The starting design is a 66-residue helical minibinder that lays its second and third helices against lipoprotein LpqN from Rhodococcus, covering a helix near the target's C-terminus and the loops and strands beside it. Every structure and outcome here is computed, and none of these binders has been made or measured.

Target sequence: MPERPIGSDTMTVKEYLDAQQVTCTPSQPDAAAPVSVTIPQLPGWELAPPEAVPGAYTVLANPTNTSENWCPNAVLLHGELSAPVDAEQLLTCAFTDSRRLPDWRENESNRVPYQGHPSAFVRGVYIAEQWTVSATTRYVVVTHGSRQFMTQLTVTTLLDQADDLEVDVTVINVGLTITTS

Starting design: MRRAVREILRAADEFFAQGIDYEEFKKYVKKLKKDLKREGFSVGESEEILLQVWLRYLAHQAKRRQ

On binder helix 2, Tyr22 rests against target Pro43 and hydrogen-bonds to Asp168, while Phe25, Lys26 and Val29 cover target Val167 and Val171. Binder Lys30 and Lys33 form salt bridges with target Asp163 and Glu166, respectively. On helix 3, Val43 meets target Val112, Glu47 pairs with target Arg138, and Trp54 sits among target Pro40, Leu42 and Val171.

Round 1 tries F25Y/E47D, and the modelled interface deteriorates sharply relative to the start. Tyr25 still touches target Val171, and Asp47 keeps the salt bridge to Arg138, but binder Tyr22 and Val43 lose their packing against Asp168 and Val112. The shorter acid may pull the binder out of position, though the added hydroxyl could also matter. The start remains the running best.

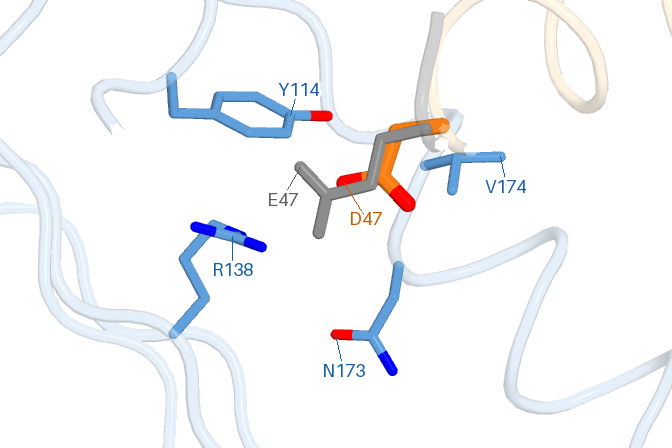
E47D beside target Tyr114, Arg138, Asn173 and Val174, with the old side chain gray, the new one orange and target residues blue. Throughout, dashed lines are the polar contacts of just the one model drawn; the text counts only contacts that most of the models share.

Round 2, V5A/L55I, is computed to be favorable and becomes the running best. Neither position, one in helix 1 and the other in helix 3, makes steady contact with the target before or after mutation. The contacts do not explain the gain, which might come from how the binder's own helices fit together.

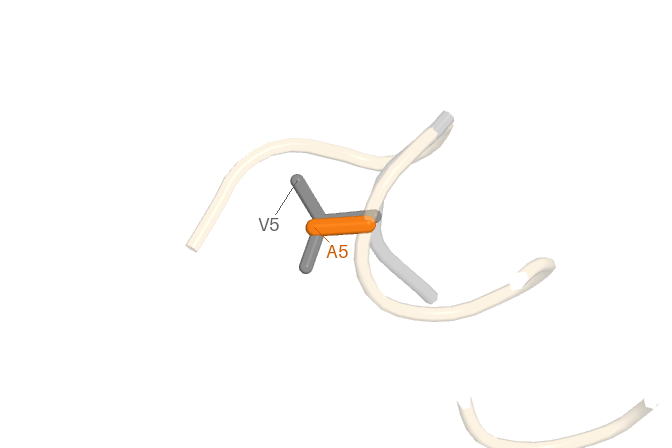
V5A, with no target residue near enough to be drawn.

With K26Y/L51V in round 3, the modelled interface deteriorates greatly, and the pair is dropped. Binder Lys26 lies against target Val167 and Leu51 against Val174, but the variant cannot be placed reliably. A bulky ring replacing a positive charge near target acids could be responsible, as could the shorter reach of valine.

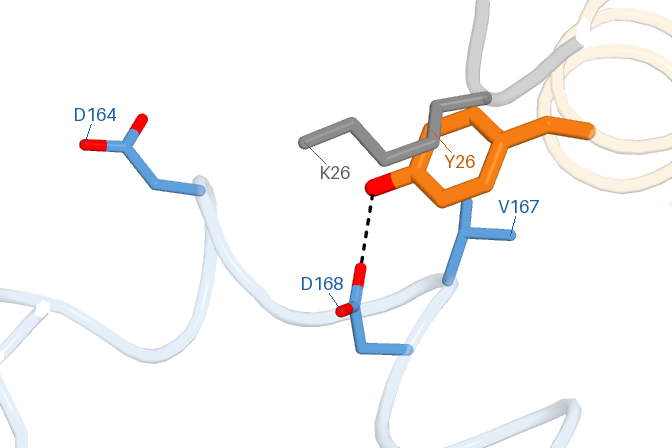
K26Y near target Asp164, Val167 and Asp168.

Round 4 makes the single mutation K30R, and the modelled interface improves. The lysine's salt bridge to target Asp163 and its packing against Glu166 go. Arginine keeps the hydrogen bond to the Asp163 backbone, adds one to the Asp164 backbone and leans on Val167. Its broad guanidinium group probably suits a site with two neighboring acceptors. Arg30 is carried forward.

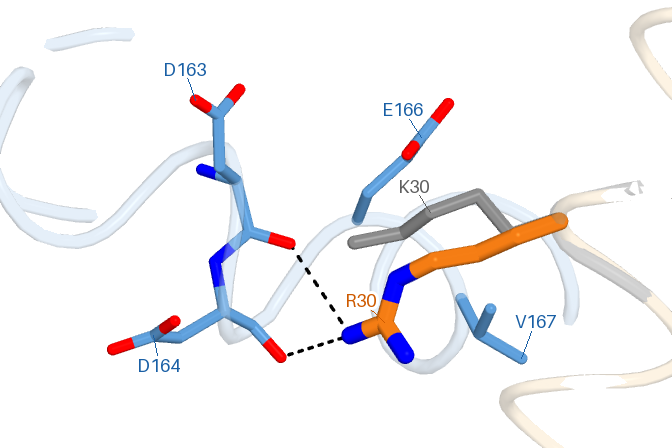
K30R among target Asp163, Asp164, Glu166 and Val167.

Round 5, R30K/S46Q, leaves the modelled interface about the same. Lysine retains the backbone bond to target Asp163, loses the one to Asp164 and shifts from Val167 to Glu166. Binder position 46 has no lasting target contact as either residue. Given round 4, glutamine may be offsetting the reversal, but the contacts do not show how. The running best stands.

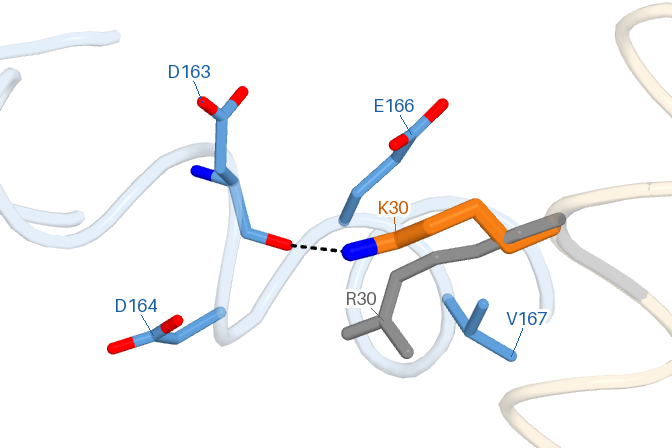
R30K with target Asp163, Asp164, Glu166 and Val167.

In round 6, V43Y/W54I is computed to be roughly neutral and is not kept. Tyr43 stays on target Val112 and adds hydrogen bonds to Glu108 and Asn110. Ile54 keeps Val171 but leaves Pro40 and Leu42 for Val174 and Gly175, while binder Leu58 takes up Pro40. Elsewhere, binder Arg30 loses its bond to Asp163, and Glu47 and Leu50 come off Val174. Gains and losses plausibly cancel.

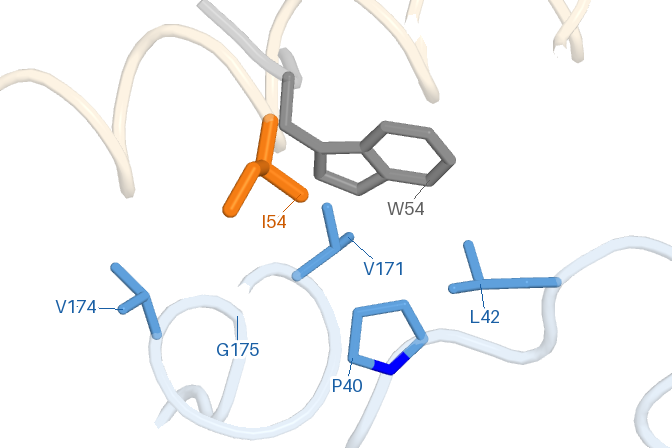
W54I with target Pro40, Leu42, Val171, Val174 and Gly175.

Round 7 introduces Y22L/G44V, which is computed to be strongly unfavorable. Leu22 still reaches target Pro43 but has no hydroxyl to offer Asp168, which now pairs with binder Lys26. Val44, like the glycine before it, only grazes the target loop at Val112. Losing the tyrosine seems the likelier cause, although the two mutations are not separated.

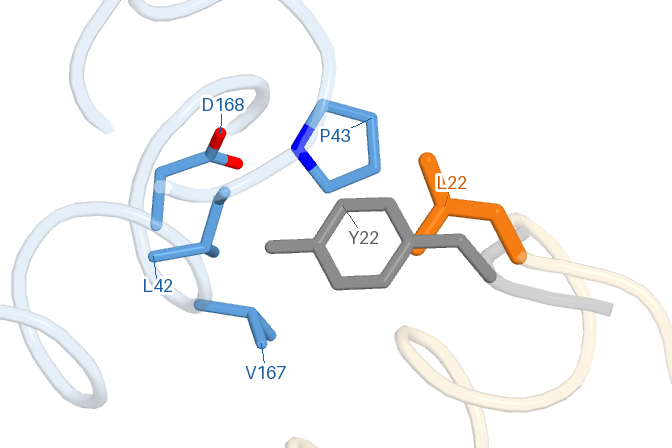
Y22L beside target Leu42, Pro43, Val167 and Asp168.

E47W/L50E follows in round 8, and the modelled interface deteriorates severely. No dependable binding position emerges. The mutations remove the acid that pairs with target Arg138 and put a charge where binder Leu50 covers Val174. Either could be costly, since tryptophan cannot form a salt bridge and a carboxylate is a poor partner for a nonpolar surface.

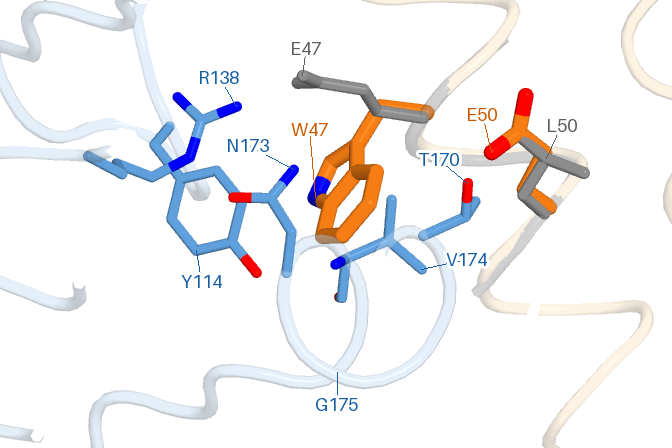
E47W/L50E laid onto the earlier design's pose, near target Tyr114, Arg138, Thr170 and Val174.

Round 9, Y22R/F25Y, is computed to be highly unfavorable, and the variant's placement is uncertain. In the running best, Tyr22 engages target Pro43 and Asp168, whereas Phe25 merely brushes Val167 and Val171. Arginine could in principle pair with the aspartate, but it may be a poor substitute for a ring against the proline.

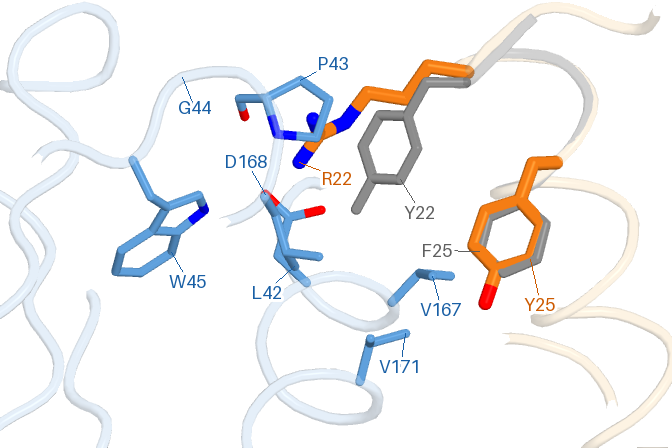
Y22R/F25Y superimposed on the earlier design's pose, near target Leu42, Pro43, Val167, Asp168 and Val171.

Round 10 tests E47V alone, and the modelled interface deteriorates. Valine keeps contact with target Val174 and adds Tyr114, but the salt bridge to Arg138 disappears and binder Leu51 slips off Val174. The new nonpolar contact apparently does not repay the loss of the charge pair, so Glu47 stays.

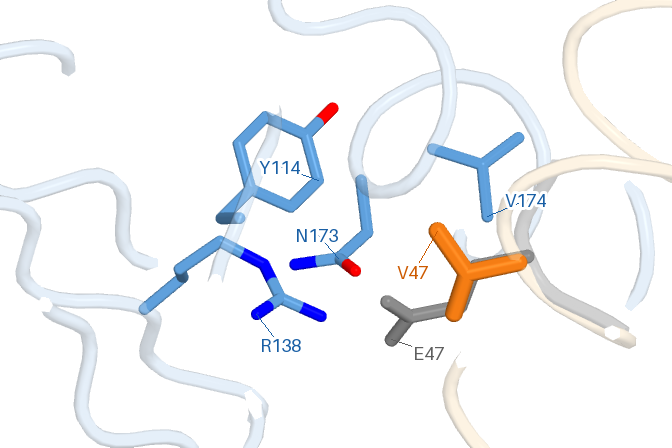
E47V among target Tyr114, Arg138, Asn173 and Val174.

For round 11, Y22R/E47D, the computed effect is very unfavorable. The binder finds no trustworthy position, so new contacts cannot be read. The pair removes the tyrosine that spans target Pro43 and Asp168 and shortens the acid facing Arg138. Both mutations have already appeared in unfavorable pairs, and neither can be blamed alone.

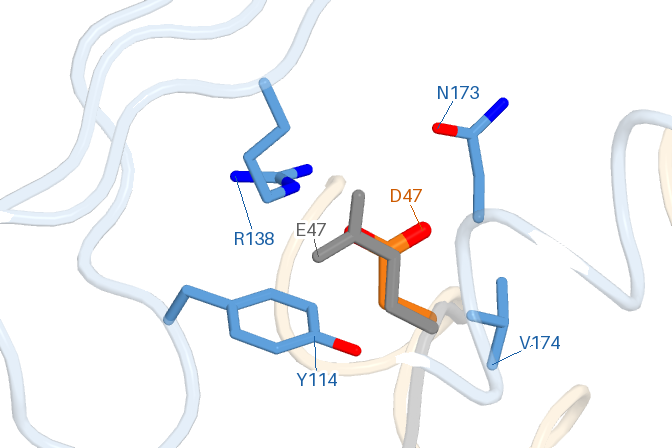
E47D near target Tyr114, Arg138, Asn173 and Val174.

Round 12 brings Y22I/K33N, and the modelled interface deteriorates markedly. Ile22 scarcely reaches target Pro43 and cannot hydrogen-bond to Asp168. Asn33, shorter than lysine and uncharged, gives up the salt bridge to target Glu166 and the hydrogen bond to Thr170. Helix 2 thus loses two polar anchors, and a new bridge from binder Lys26 to Asp168 does not appear to compensate.

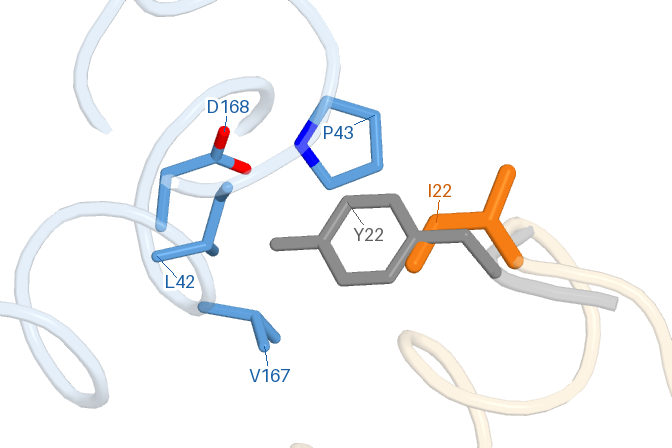
Y22I with target Leu42, Pro43, Val167 and Asp168.

K33R/W54F, in round 13, is computed to be strongly unfavorable. Yet Arg33 still bonds to target Glu166 and Thr170, and Phe54 touches the same Pro40, Leu42 and Val171 as tryptophan. The contacts do not account for the drop. The smaller ring may fill its site less well, or arginine may fit less comfortably than lysine.

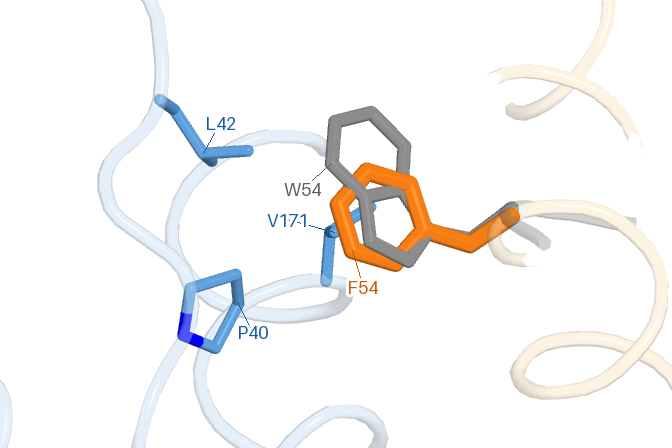
W54F against target Pro40, Leu42 and Val171.

In round 14 the mutations are K26T/L50V, and the modelled interface deteriorates substantially. Thr26 preserves the contact with target Val167, but Val50 only skims Thr170 and Val174, where leucine packs against the latter. Reduced reach is one possible cause. Both new residues are also beta-branched, which tends to destabilize helices. The round 4 design is still the running best.

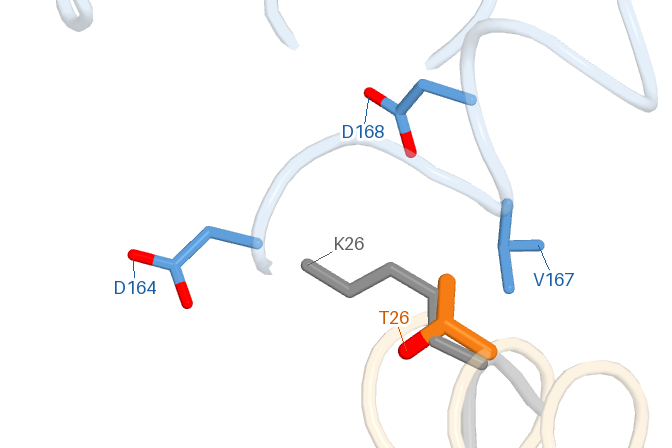
K26T beside target Asp164, Val167 and Asp168.

Round 15 tries L36I/L51R, and the modelled interface improves, giving a new running best. Binder position 36 has no steady target contact either way. Arg51 lies against target Val174 as leucine did, presumably using its aliphatic stem, while binder Lys33 and Glu47 lose packing against Thr170 and Val174. No new bond explains the gain, though a positive charge may suit this generally acidic target.

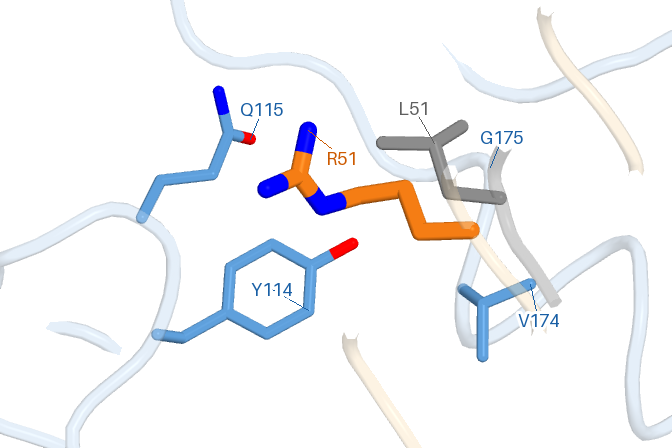
L51R near target Tyr114, Gln115, Val174 and Gly175.

After R30K/K33M in round 16, the modelled interface is essentially unchanged, and the pair is not adopted. Lys30 loses the backbone bond to target Asp164 but bridges to Asp163 as well as Glu166, which Arg30 now also reaches. Met33 replaces the lysine's polar bonds with packing against Glu166 and Thr170, and binder Phe25 settles onto Val171. A long nonpolar chain may suffice at position 33 when position 30 pairs with Glu166.

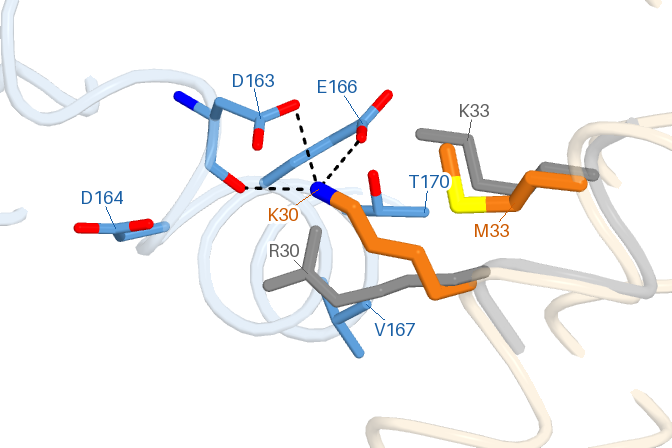
R30K/K33M with target Asp163, Asp164, Glu166, Val167 and Thr170.

Round 17, G44F/W54M, is computed to be unfavorable by a wide margin. Phe44 makes fuller contact with target Val112 than glycine does. Met54 holds Pro40 and Val171 and adds Gly175, but both it and binder Tyr22 lose target Leu42. Helix 2 gains some packing without rescuing the result, which suggests that the broad indole is hard to replace, though Phe44 may share the blame.

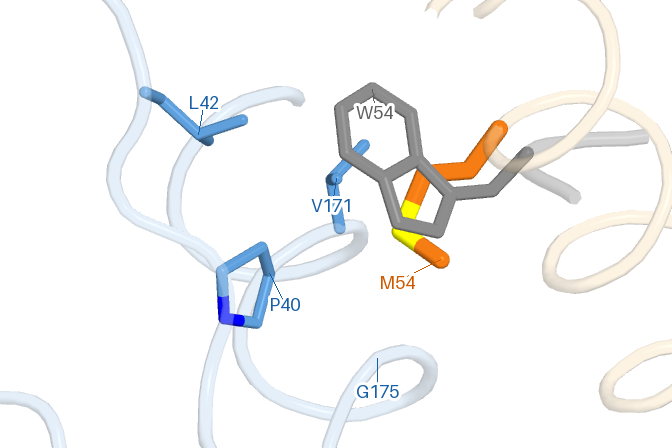
W54M among target Pro40, Leu42, Val171 and Gly175.

Round 18 makes V29F, which is computed to be about neutral. The ring extends from target Val167 to Thr170 and Val171. Binder Phe25 and Lys33 gain packing and Arg51 hydrogen-bonds to target Thr177, but Arg30 loses its bond to the Asp164 backbone. There seems to be room for a larger residue without a net benefit, and Val29 is retained.

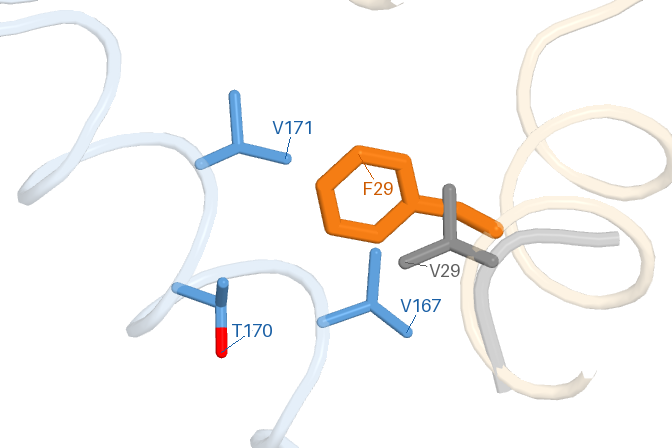
V29F against target Val167, Thr170 and Val171.

The best design overall is the one from round 15, carrying V5A/K30R/L36I/L51R/L55I. Its interface is predicted with confidence and is computed to be far more favorable than that of the start.

Final design: MRRAAREILRAADEFFAQGIDYEEFKKYVRKLKKDIKREGFSVGESEEILRQVWIRYLAHQAKRRQ

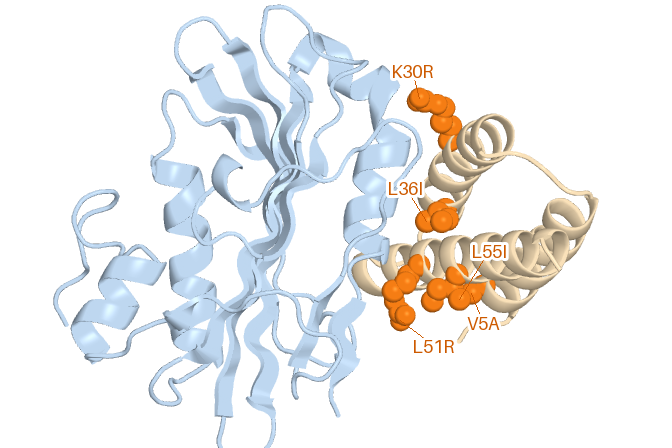
The final complex, with the target pale blue, the binder pale orange and the side chains that differ from the start as orange spheres.

Against LpqN, the predictions favor a binder that covers the valines of the target helix and surrounds them with aromatic and charged anchors. On binder helix 2, that means tyrosine at 22, with its ring on target Leu42 and Pro43 and its hydroxyl on Asp168. Arginine at 30, bonding to the backbone of target Asp163 and Asp164, is the only gain traced to a single mutation. Binder Lys26 and Val29 cover Val167, and Lys33 reaches Glu166 and Thr170, with methionine tolerated there alongside Lys30.

On helix 3, the predictions favor glutamate at 47 facing target Arg138, long side chains such as Leu50 and Arg51 over Val174, and tryptophan at 54 across Pro40, Leu42 and Val171. Binder Val43 supplies the contact with target Val112.

They disfavor trading the Glu47 salt bridge for valine's nonpolar contact. On the less direct evidence of paired mutations, they also argue against replacing Tyr22, shortening the side chains at 47, 50 or 51, giving up Lys26, or shrinking Trp54, which breaks even only as isoleucine together with Tyr43. Extra contacts alone do not reliably improve the modelled interface, especially when they come at the expense of these anchors.